The target was an SCP domain-containing protein from Actinomycetes.

Target sequence: MNSQRSKAGCRAVRANSALQTAAQRHSADMAAKDYFSHTSKDGRTFADRIRAAGYRGSTIGENIAAGQSTASAVMRSWMASSGHRANILNCSFTALGVGHATGGSYGHYWTQDFGG

Starting antibody Fv, with the heavy chain (HC) and light chain (LC) each numbered sequentially: VH: EVQLLESGGGLVQPGGSLRLSCAASGFPVSSDRMSWVRQAPGKGLEWVSSISPGNGKTYYADSVKGRFTISRDNSKNTLYLQMNSLRAEDTAVYYCARIVLSFDSNPTNQPVWGQGTTVTVSS VL: QAVLTQPASLSASPGASASLTCTLRSGISVSDNIIYWYQQKPGSPPQYLLRYNDDSHKQQGSGVPSRFSGSKDASANAGILLISGLQSEDEADYYCMILPKSRDVFGGGTKLTVL

Computed backbone of the complex, before any changes:
């Protein structure tokens, strides 16, 4: 992650416990309830999840992925997608949380939550 | 180039057995969900069985559970369907399919179907 | 009740658009599922067209013209395959698929006729 950001001239993001909690909860929920969406089954958006986990920043973003079995595979997929890449290379972000869960129909569920 | 080629179909009596093979090229057979899907004459597509990438967990349609076994041989890059206790209603073209679960920009990372192999169960 | 329902047939004129629906049964949300689309011409195996989850998670099959596109109608609980600028070679059977509980589930297929 931060290697790609450095190549784009962005400062490194730092791990944030609230974003980590939100990201991990979402990955686990997608795996357990067998769905793939930025919107939780109870209707909460990623912003709602991030706020519920205690993150206060107003600049936020989220990437999700399903199916990739390794972190390096998911990063390649995200960097190859313009929308996902835009989040990773957004220099306004300073904080990151990452979630990964196994299960469900797609086998692996990944979440990146960003904050600025 | 990604390709799938089925073989092993034929005419068999009820109660008989066949083993279908699906030779994969252009990708490791263990890297993706692989499925057998059949199509009876004049009918739609019916899922038969799948094997998950990596760990190889297997799944079966209720209509074939206990009679059919999906497997793969990674060293031969080949998917198999062992069909036992065959019935007339198993008569169909059997397709091997690669089901890609993830998204990426690699043009070879997409679902692919084989040409099919015909199984006829008739006395 | 079938997991996926597709109309059995649909007709449209050359140059027009066809909107092929794939409706999920109550209890399975279109919002939660990647929708795969396949085309099958007589005597041939199915061929992959595209898959769609949302604008950030979609893939056009290699060689599939851009006039084929996927979307979702959440109010109808349906996946949509849109074929614009219909051509005679688009006459085929079209199947949708989802992967609930690690099973491949196909719709019954729609026969598209271009008249």
């Amino acid at each position: 992650m931060n290697s790609q950001r450095s190549k784009a001239g962005c400062r490194a993001v730092r791990a944030n416990s609230a974003l980590q909690t939100a990201a991990q909860r979402h990955s686990a929920d997608m795996a357990a309830k067998d769905y793939f969406s930025h919107t939780s089954k109870d209707g909460r958006t990623f912003a709602d999840r991030i706020r519920a986990a205690g993150y206060r920043g107003s600049t936020i973003g989220e990437n999700i992925a399903a199916g990739q079995s390794t972190a390096s595979a998911v990063m390649r997929s995200w960097m190859a997608s313009s929308g996902h890449r835009a989040n990773i290379l957004n220099c306004s972000f300073t904080a990151l949380g990452v979630g990964h869960a196994t299960g469900g129909s797609y086998g692996h569920y990944w979440t990146q939550d960003f904050g600025g | 180039e990604v390709q799938l080629l089925e073989s092993g179909g034929g005419l068999v009596q009820p109660g008989g057995s066949l083993r279908l093979s699906c030779a994969a090229s252009g990708f490791p057979v263990s890297s993706d969900r692989m499925s057998w899907v059949r199509q009876a004459p004049g009918k739609g597509l019916e899922w038969v069985s799948s094997i998950s990438p990596g760990n190889g967990k297997t799944y079966y349609a209720d209509s074939v559970k206990g009679r059919f076994t999906i497997s793969r041989d990674n060293s031969k890059n080949t998917l198999y369907l062992q069909m036992n206790s065959l019935r007339a209603e198993d008569t169909a073209v059997y397709y091997c399919a690669r089901i890609v679960l993830s998204f990426d920009s690699n043009p070879t990372n997409q679902p692919v179907w084989g040409q099919g192999t015909t199984v006829t169960v008739s006395s | 009740q079938a997991v996926l329902t597709q109309p059995a047939s649909l007709s449209a004129s050359p140059g027009a658009s066809a909107s092929l629906t794939c409706t999920l049964r109550s209890g399975i949300s279109v919002s939660d599922n990647i929708i795969y689309w396949y085309q099958q011409k007589p005597g041939s195996p199915p061929q992959y067209l595209l898959r769609y989850n949302d604008d950030s998670h979609k893939q056009q099959g290699s060689g599939v013209p851009s006039r084929f596109s996927g979307s979702k109608d959440a109010s109808a609980n349906a996946g949509i395959l849109l074929i614009s600028g219909l051509q005679s070679e688009d006459e085929a059977d079209y199947y949708c698929m989802i992967l609930p509980k690690s099973r491949d589930v196909f719709g019954g297929g729609t026969k598209l006729t271009v008249l």

All structures and outcomes here were computed rather than measured, and real binding may differ.

## Mutant 1: HC 104 and LC 101

The first mutant combined HC Asp104→His in CDR-H3 with LC Lys101→His in CDR-L3. The aspartate had only grazed target Ser77, while the lysine's backbone hydrogen-bonded to target Asp34 and Ser105. The pair was predicted to destabilize the complex greatly, so the starting design remained the baseline. The antibody could not be placed reliably on the target, and neither swap could be blamed alone.

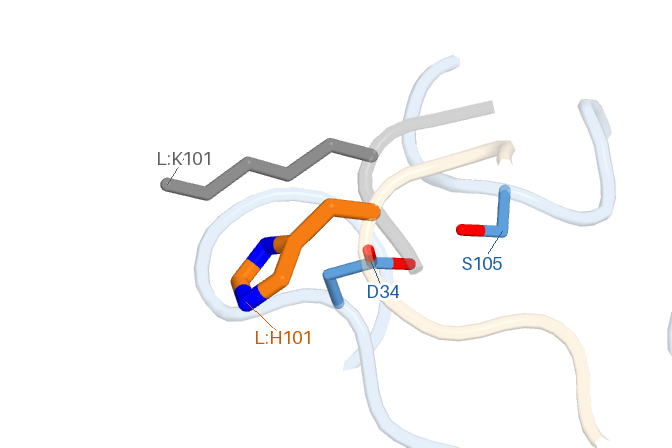
LC Lys101→His beside target Asp34 and Ser105, with the old side chain in gray, the new one in orange and target residues in blue. These views use one predicted model apiece and draw its polar contacts as dashes; the text goes by what most predictions agree on, which may be fewer bonds.

## Mutant 2: LC 53

LC Asn53→Val replaced a CDR-L2 residue that lay against target Phe36 and hydrogen-bonded to its backbone. This mutant was a far poorer predicted binder and was dropped. No trustworthy binding geometry emerged, but valine's branched, nonpolar side chain may be a poor match for the exposed target backbone here.

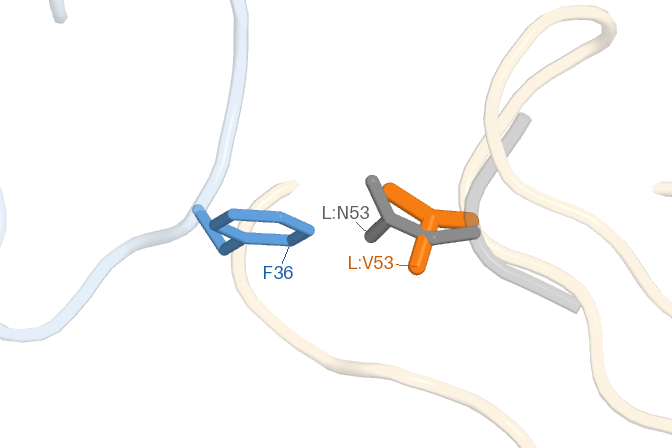
LC Asn53→Val, shown with target Phe36.

## Mutant 3: LC 31

In CDR-L1, LC Ser31→Tyr enlarged a residue that had brushed target Phe36 and Ser37. The swap was computed to be highly unfavorable, and the baseline stood. The modelled complex was too uncertain to read contacts from, though a long, rigid aromatic side chain may have been hard to fit at this edge.

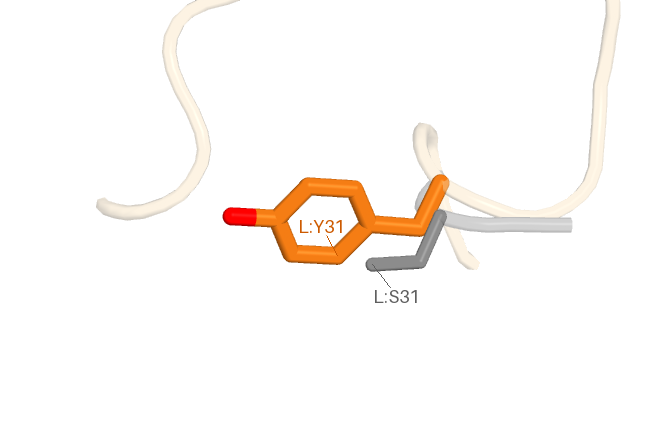
LC Ser31→Tyr, with no target residue near enough to draw.

## Mutant 4: LC 31

LC Ser31→Gly removed the side chain of the same serine, at the fringe of target Phe36 and Ser37. The result was a better predicted binder and became the baseline. Glycine's contact with those residues was just as faint, so the contacts did not explain the gain.

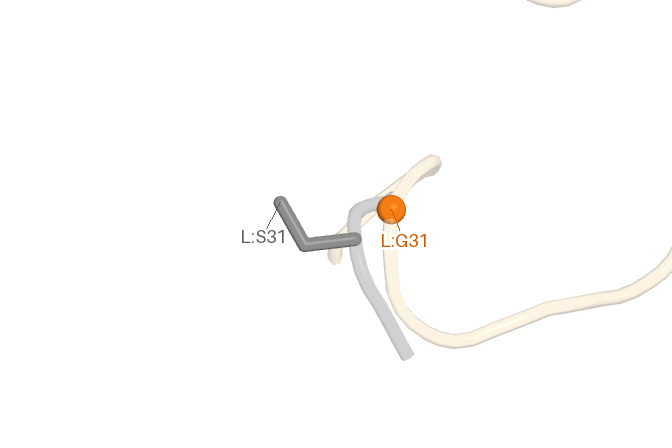
LC Ser31→Gly, with no target residue within drawing range.

## Mutant 5: LC 56 and LC 102

LC Ser56→Asp in CDR-L2 came with LC Ser102→Asn in CDR-L3. The former serine had rested against target His84, and the latter had hydrogen-bonded through its backbone to target Ser105. Together the swaps were predicted to stabilize the complex substantially, and both were carried forward.

LC Asp56 only skimmed target Ser81, Gly83 and His84, while LC Asn102 kept the backbone bond. Elsewhere, LC Ile34 lost its backbone hydrogen bond to target Tyr106. These changes offered no clear reason for the gain, which could not be assigned to either swap.

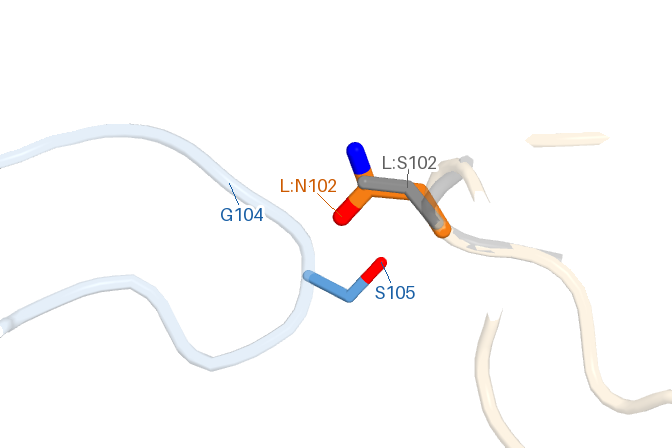
LC Ser102→Asn next to target Gly104 and Ser105.

## Mutant 6: HC 105 and LC 57

This mutant paired HC Ser105→Phe in CDR-H3 with LC His57→Trp in CDR-L2. The serine had scarcely reached target Ala80. The histidine had nestled among target Phe36, Ile64 and His84, hydrogen-bonding to His84 and the Ile64 backbone. The combination was computed to be very unfavorable and was discarded.

Phenylalanine now leaned on target Ala80. Tryptophan retained the histidine's contacts and also reached target Ala65, Ser77 and Trp78, and LC Asp56 gained a backbone hydrogen bond to target Ser81. The larger ring may have crowded its site, although this mutant could not separate the swaps.

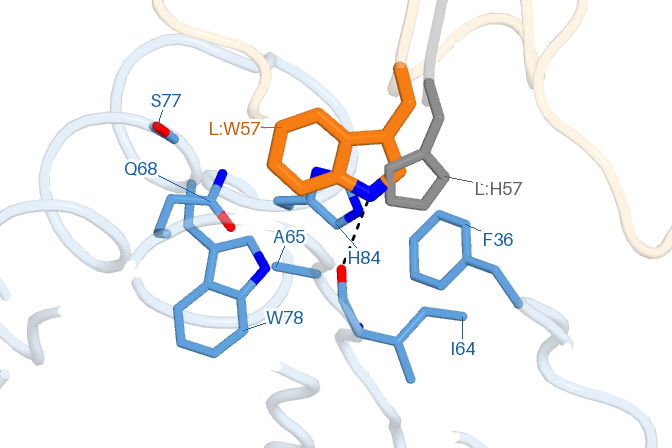
LC His57→Trp among target Phe36, Ile64, Ala65, Gln68, Ser77, Trp78 and His84.

## Mutant 7: LC 57

LC His57→Tyr changed only the histidine that bridged target Phe36, Ile64 and His84. A far poorer predicted binder resulted, and histidine stayed. The prediction gave no dependable placement. Tyrosine is aromatic too, but it is longer and lacks ring nitrogens, so it probably could not reproduce histidine's hydrogen bonds.

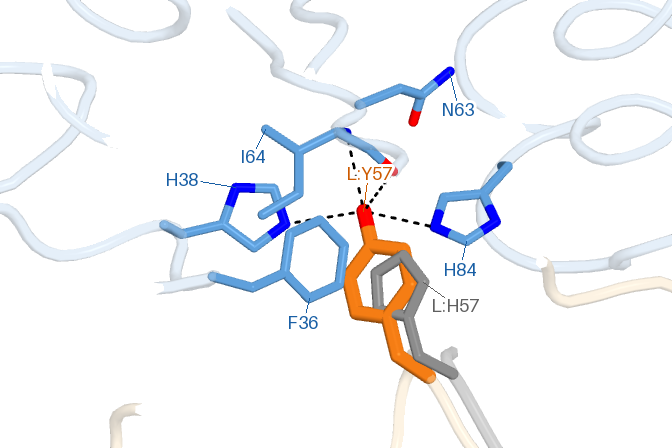
LC His57→Tyr with target Phe36, His38, Asn63, Ile64 and His84.

## Mutant 8: HC 105

HC Ser105→His altered the serine that lay just within reach of Ala80, on a target helix. The swap was computed to be roughly neutral and was not kept. Histidine made fuller contact with target Ala80, suggesting that covering this small side chain was worth little.

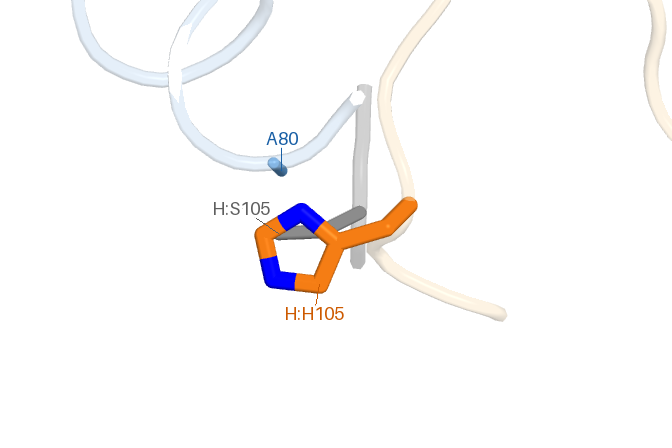
HC Ser105→His beside target Ala80.

## Mutant 9: LC 57

LC His57→Leu put an aliphatic side chain in place of the ring that touched target Phe36 and hydrogen-bonded to target Ile64 and His84. It was predicted to destabilize the complex severely, leaving the baseline unchanged. No reliable arrangement of the partners was found. Leucine offers similar bulk but no side-chain hydrogen bonds, so filling the space was probably not enough.

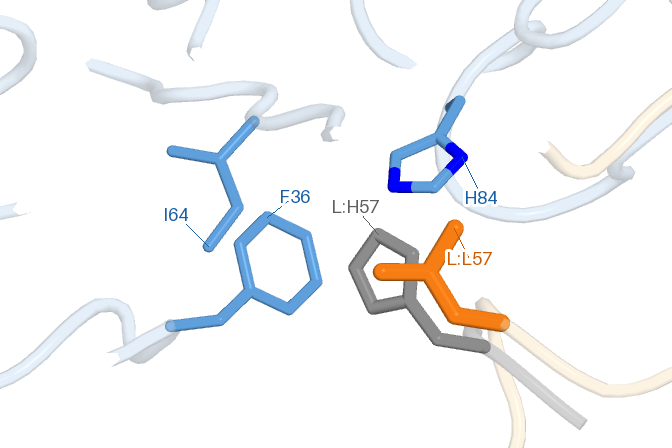
LC His57→Leu amid target Phe36, Ile64 and His84.

## Mutant 10: LC 57 and LC 101

LC His57→Val was combined with LC Lys101→Tyr. The histidine had engaged target Phe36, Ile64 and His84, and the lysine's backbone had bonded to target Asp34 and Ser105. This poorer predicted binder was set aside.

Valine held on to target Phe36 alone, while tyrosine preserved the backbone bonds and settled against target Asp34. LC Asp56 gained hydrogen bonds with target Ser81 and Gly83, and closer contact with the latter. Losing the histidine's interactions plausibly outweighed these additions, though neither swap was tested alone.

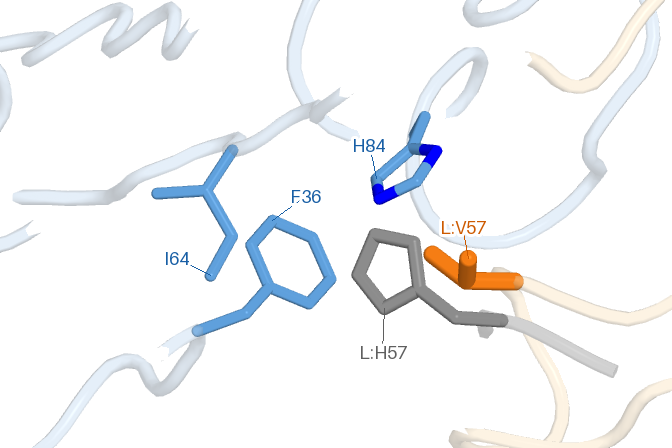
LC His57→Val, shown with target Phe36, Ile64 and His84.

## Mutant 11: LC 100

In CDR-L3, LC Pro100→Glu replaced a proline in marginal contact with target Asp34 and Ser105. The swap was computed to be favorable and joined the baseline. Glutamate remained just as peripheral, and LC Leu99 lost a backbone hydrogen bond to target Ser105. The contacts did not account for the benefit, though removing proline's backbone constraint may have let the loop relax.

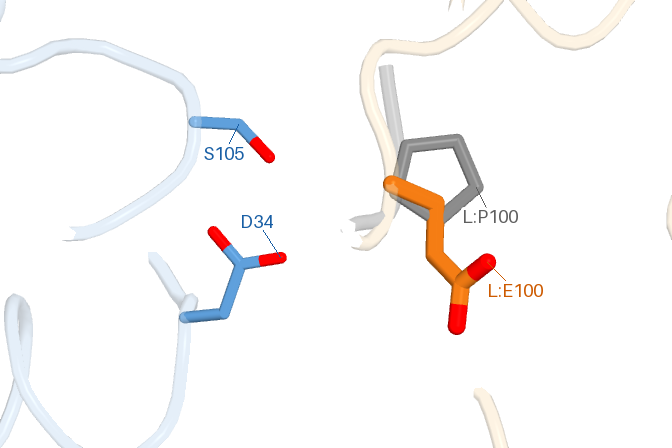
LC Pro100→Glu near target Asp34 and Ser105.

## Mutant 12: LC 31

LC Gly31→Leu added a side chain where glycine had lightly touched target Phe36 and Ser37. The mutant was about as good a predicted binder as the baseline, so glycine stayed. Leucine also only brushed those residues. Its tolerance suggested that the position did not strictly need a tiny or flexible residue.

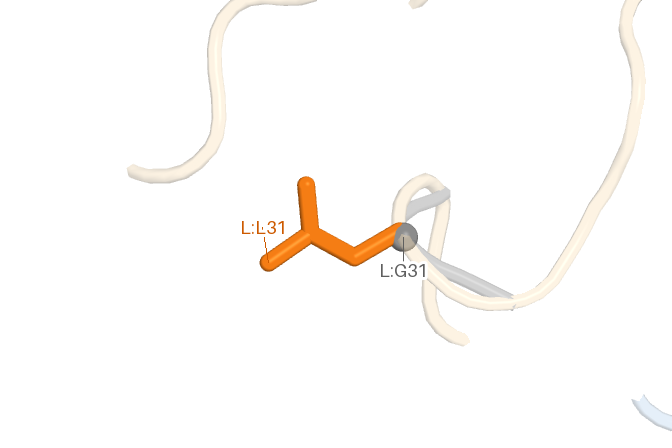
LC Gly31→Leu, with no target residue close enough to show.

## Mutant 13: LC 53

LC Asn53→His replaced an asparagine that, in this baseline, lay against target Phe36 without its earlier hydrogen bond. The swap was predicted to leave the complex about equally stable and was not adopted. Histidine kept the contact and hydrogen-bonded to the target Phe36 backbone. Both side chains end in a flat, polar group, which may be why histidine was tolerated and valine was not.

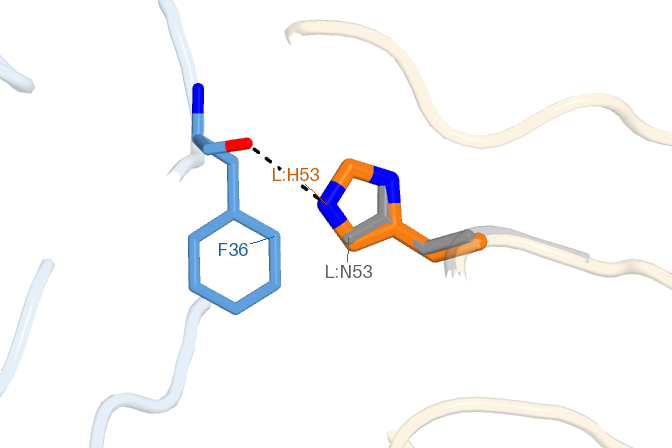
LC Asn53→His next to target Phe36.

## Mutant 14: LC 56

LC Asp56→Pro changed an aspartate that by now rested on target His84. It was computed to be unfavorable, and aspartate was retained. Proline touched the same residue, so the penalty may have come from constraining the CDR-L2 backbone or losing a polar side chain.

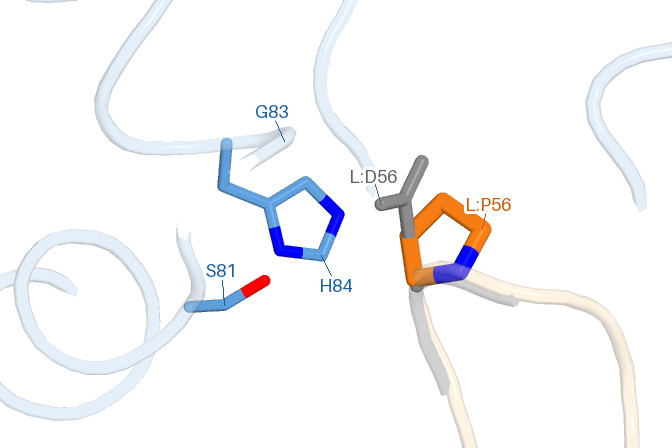
LC Asp56→Pro with target Ser81, Gly83 and His84.

## Mutant 15: HC 101

In CDR-H3, HC Leu101→Tyr replaced a leucine seated against target Tyr106. The swap was predicted to destabilize the complex strongly and was rejected. Tyrosine contacted target Gly67 as well as Tyr106. Meanwhile, LC Ile34 regained its backbone hydrogen bond to target Tyr106 but lost contact with target Phe36. The bulkier ring may have shifted how the light chain sat on the target.

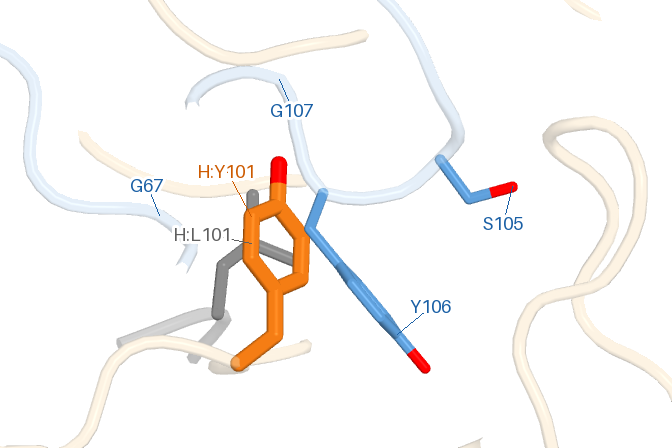
HC Leu101→Tyr among target Gly67, Ser105, Tyr106 and Gly107.

## Mutant 16: LC 102

LC Asn102→Gln lengthened a residue whose backbone hydrogen-bonded to target Ser105. The mutant was a poorer predicted binder, so asparagine remained. Glutamine kept that bond and added contact with target Gly104. Its more flexible side chain may have cost more to hold in place than the new contact returned.

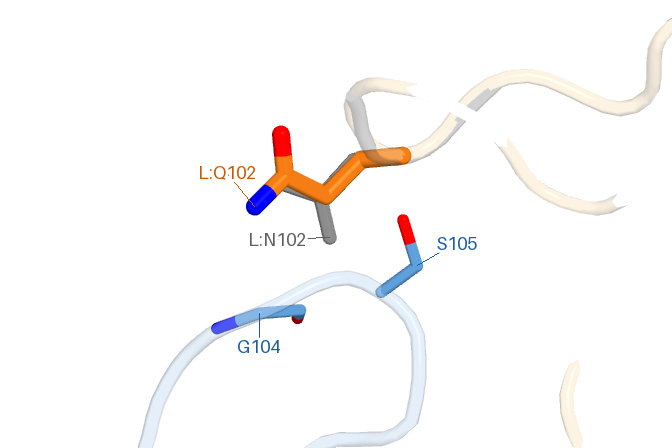
LC Asn102→Gln beside target Gly104 and Ser105.

## The resulting design

Mutant 11 ranked highest overall and was a far better predicted binder than the starting design. It carried LC Ser31→Gly, LC Ser56→Asp, LC Pro100→Glu and LC Ser102→Asn, and its interface was modelled with confidence.

Final sequence: VH: EVQLLESGGGLVQPGGSLRLSCAASGFPVSSDRMSWVRQAPGKGLEWVSSISPGNGKTYYADSVKGRFTISRDNSKNTLYLQMNSLRAEDTAVYYCARIVLSFDSNPTNQPVWGQGTTVTVSS VL: QAVLTQPASLSASPGASASLTCTLRSGISVGDNIIYWYQQKPGSPPQYLLRYNDDDHKQQGSGVPSRFSGSKDASANAGILLISGLQSEDEADYYCMILEKNRDVFGGGTKLTVL

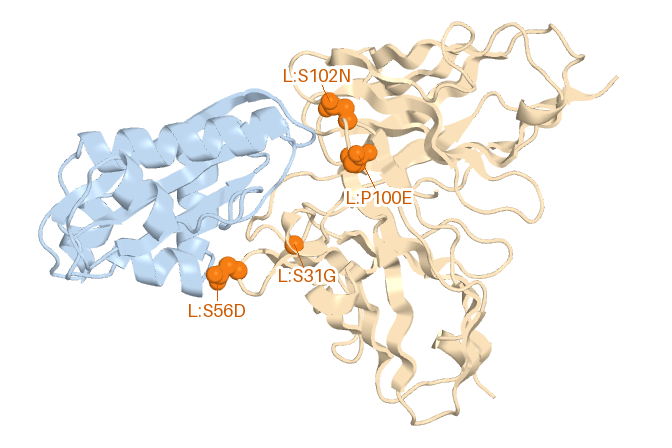
The whole final complex, with the target in pale blue, the binder in pale orange and the side chains that differ from the start as orange spheres.

## What the predictions favored

The predictions favored histidine at LC 57, where a compact polar ring could lie against target Phe36 and His84 while hydrogen-bonding to His84 and the Ile64 backbone. Target Phe36 was also met by LC Ile34 and by LC 53, which suited asparagine or histidine. Nearby, LC Asp32 touched target Tyr35, bonded to the Phe36 backbone and formed a salt bridge with target Lys41.

Aliphatic side chains at HC Leu101, LC Ile34 and LC Leu99 surrounded target Tyr106, though only the first was varied. HC Ser102 lay against target Gly67 and Gln68. Backbone hydrogen bonds linked HC Phe103 to target Gln68 and Ser77, LC Lys101 to target Asp34 and Ser105, and LC Asn102 to target Ser105.

Around these contacts, the predictions preferred glycine or leucine at LC 31, glutamate over proline at LC 100, and LC Asp56 together with LC Asn102. They argued against replacing LC His57, most clearly with tyrosine or leucine. They also disfavored tyrosine at LC 31 or HC 101, valine at LC 53, proline at LC 56 and glutamine at LC 102. Extra contact from a larger side chain was a poor guide to predicted binding.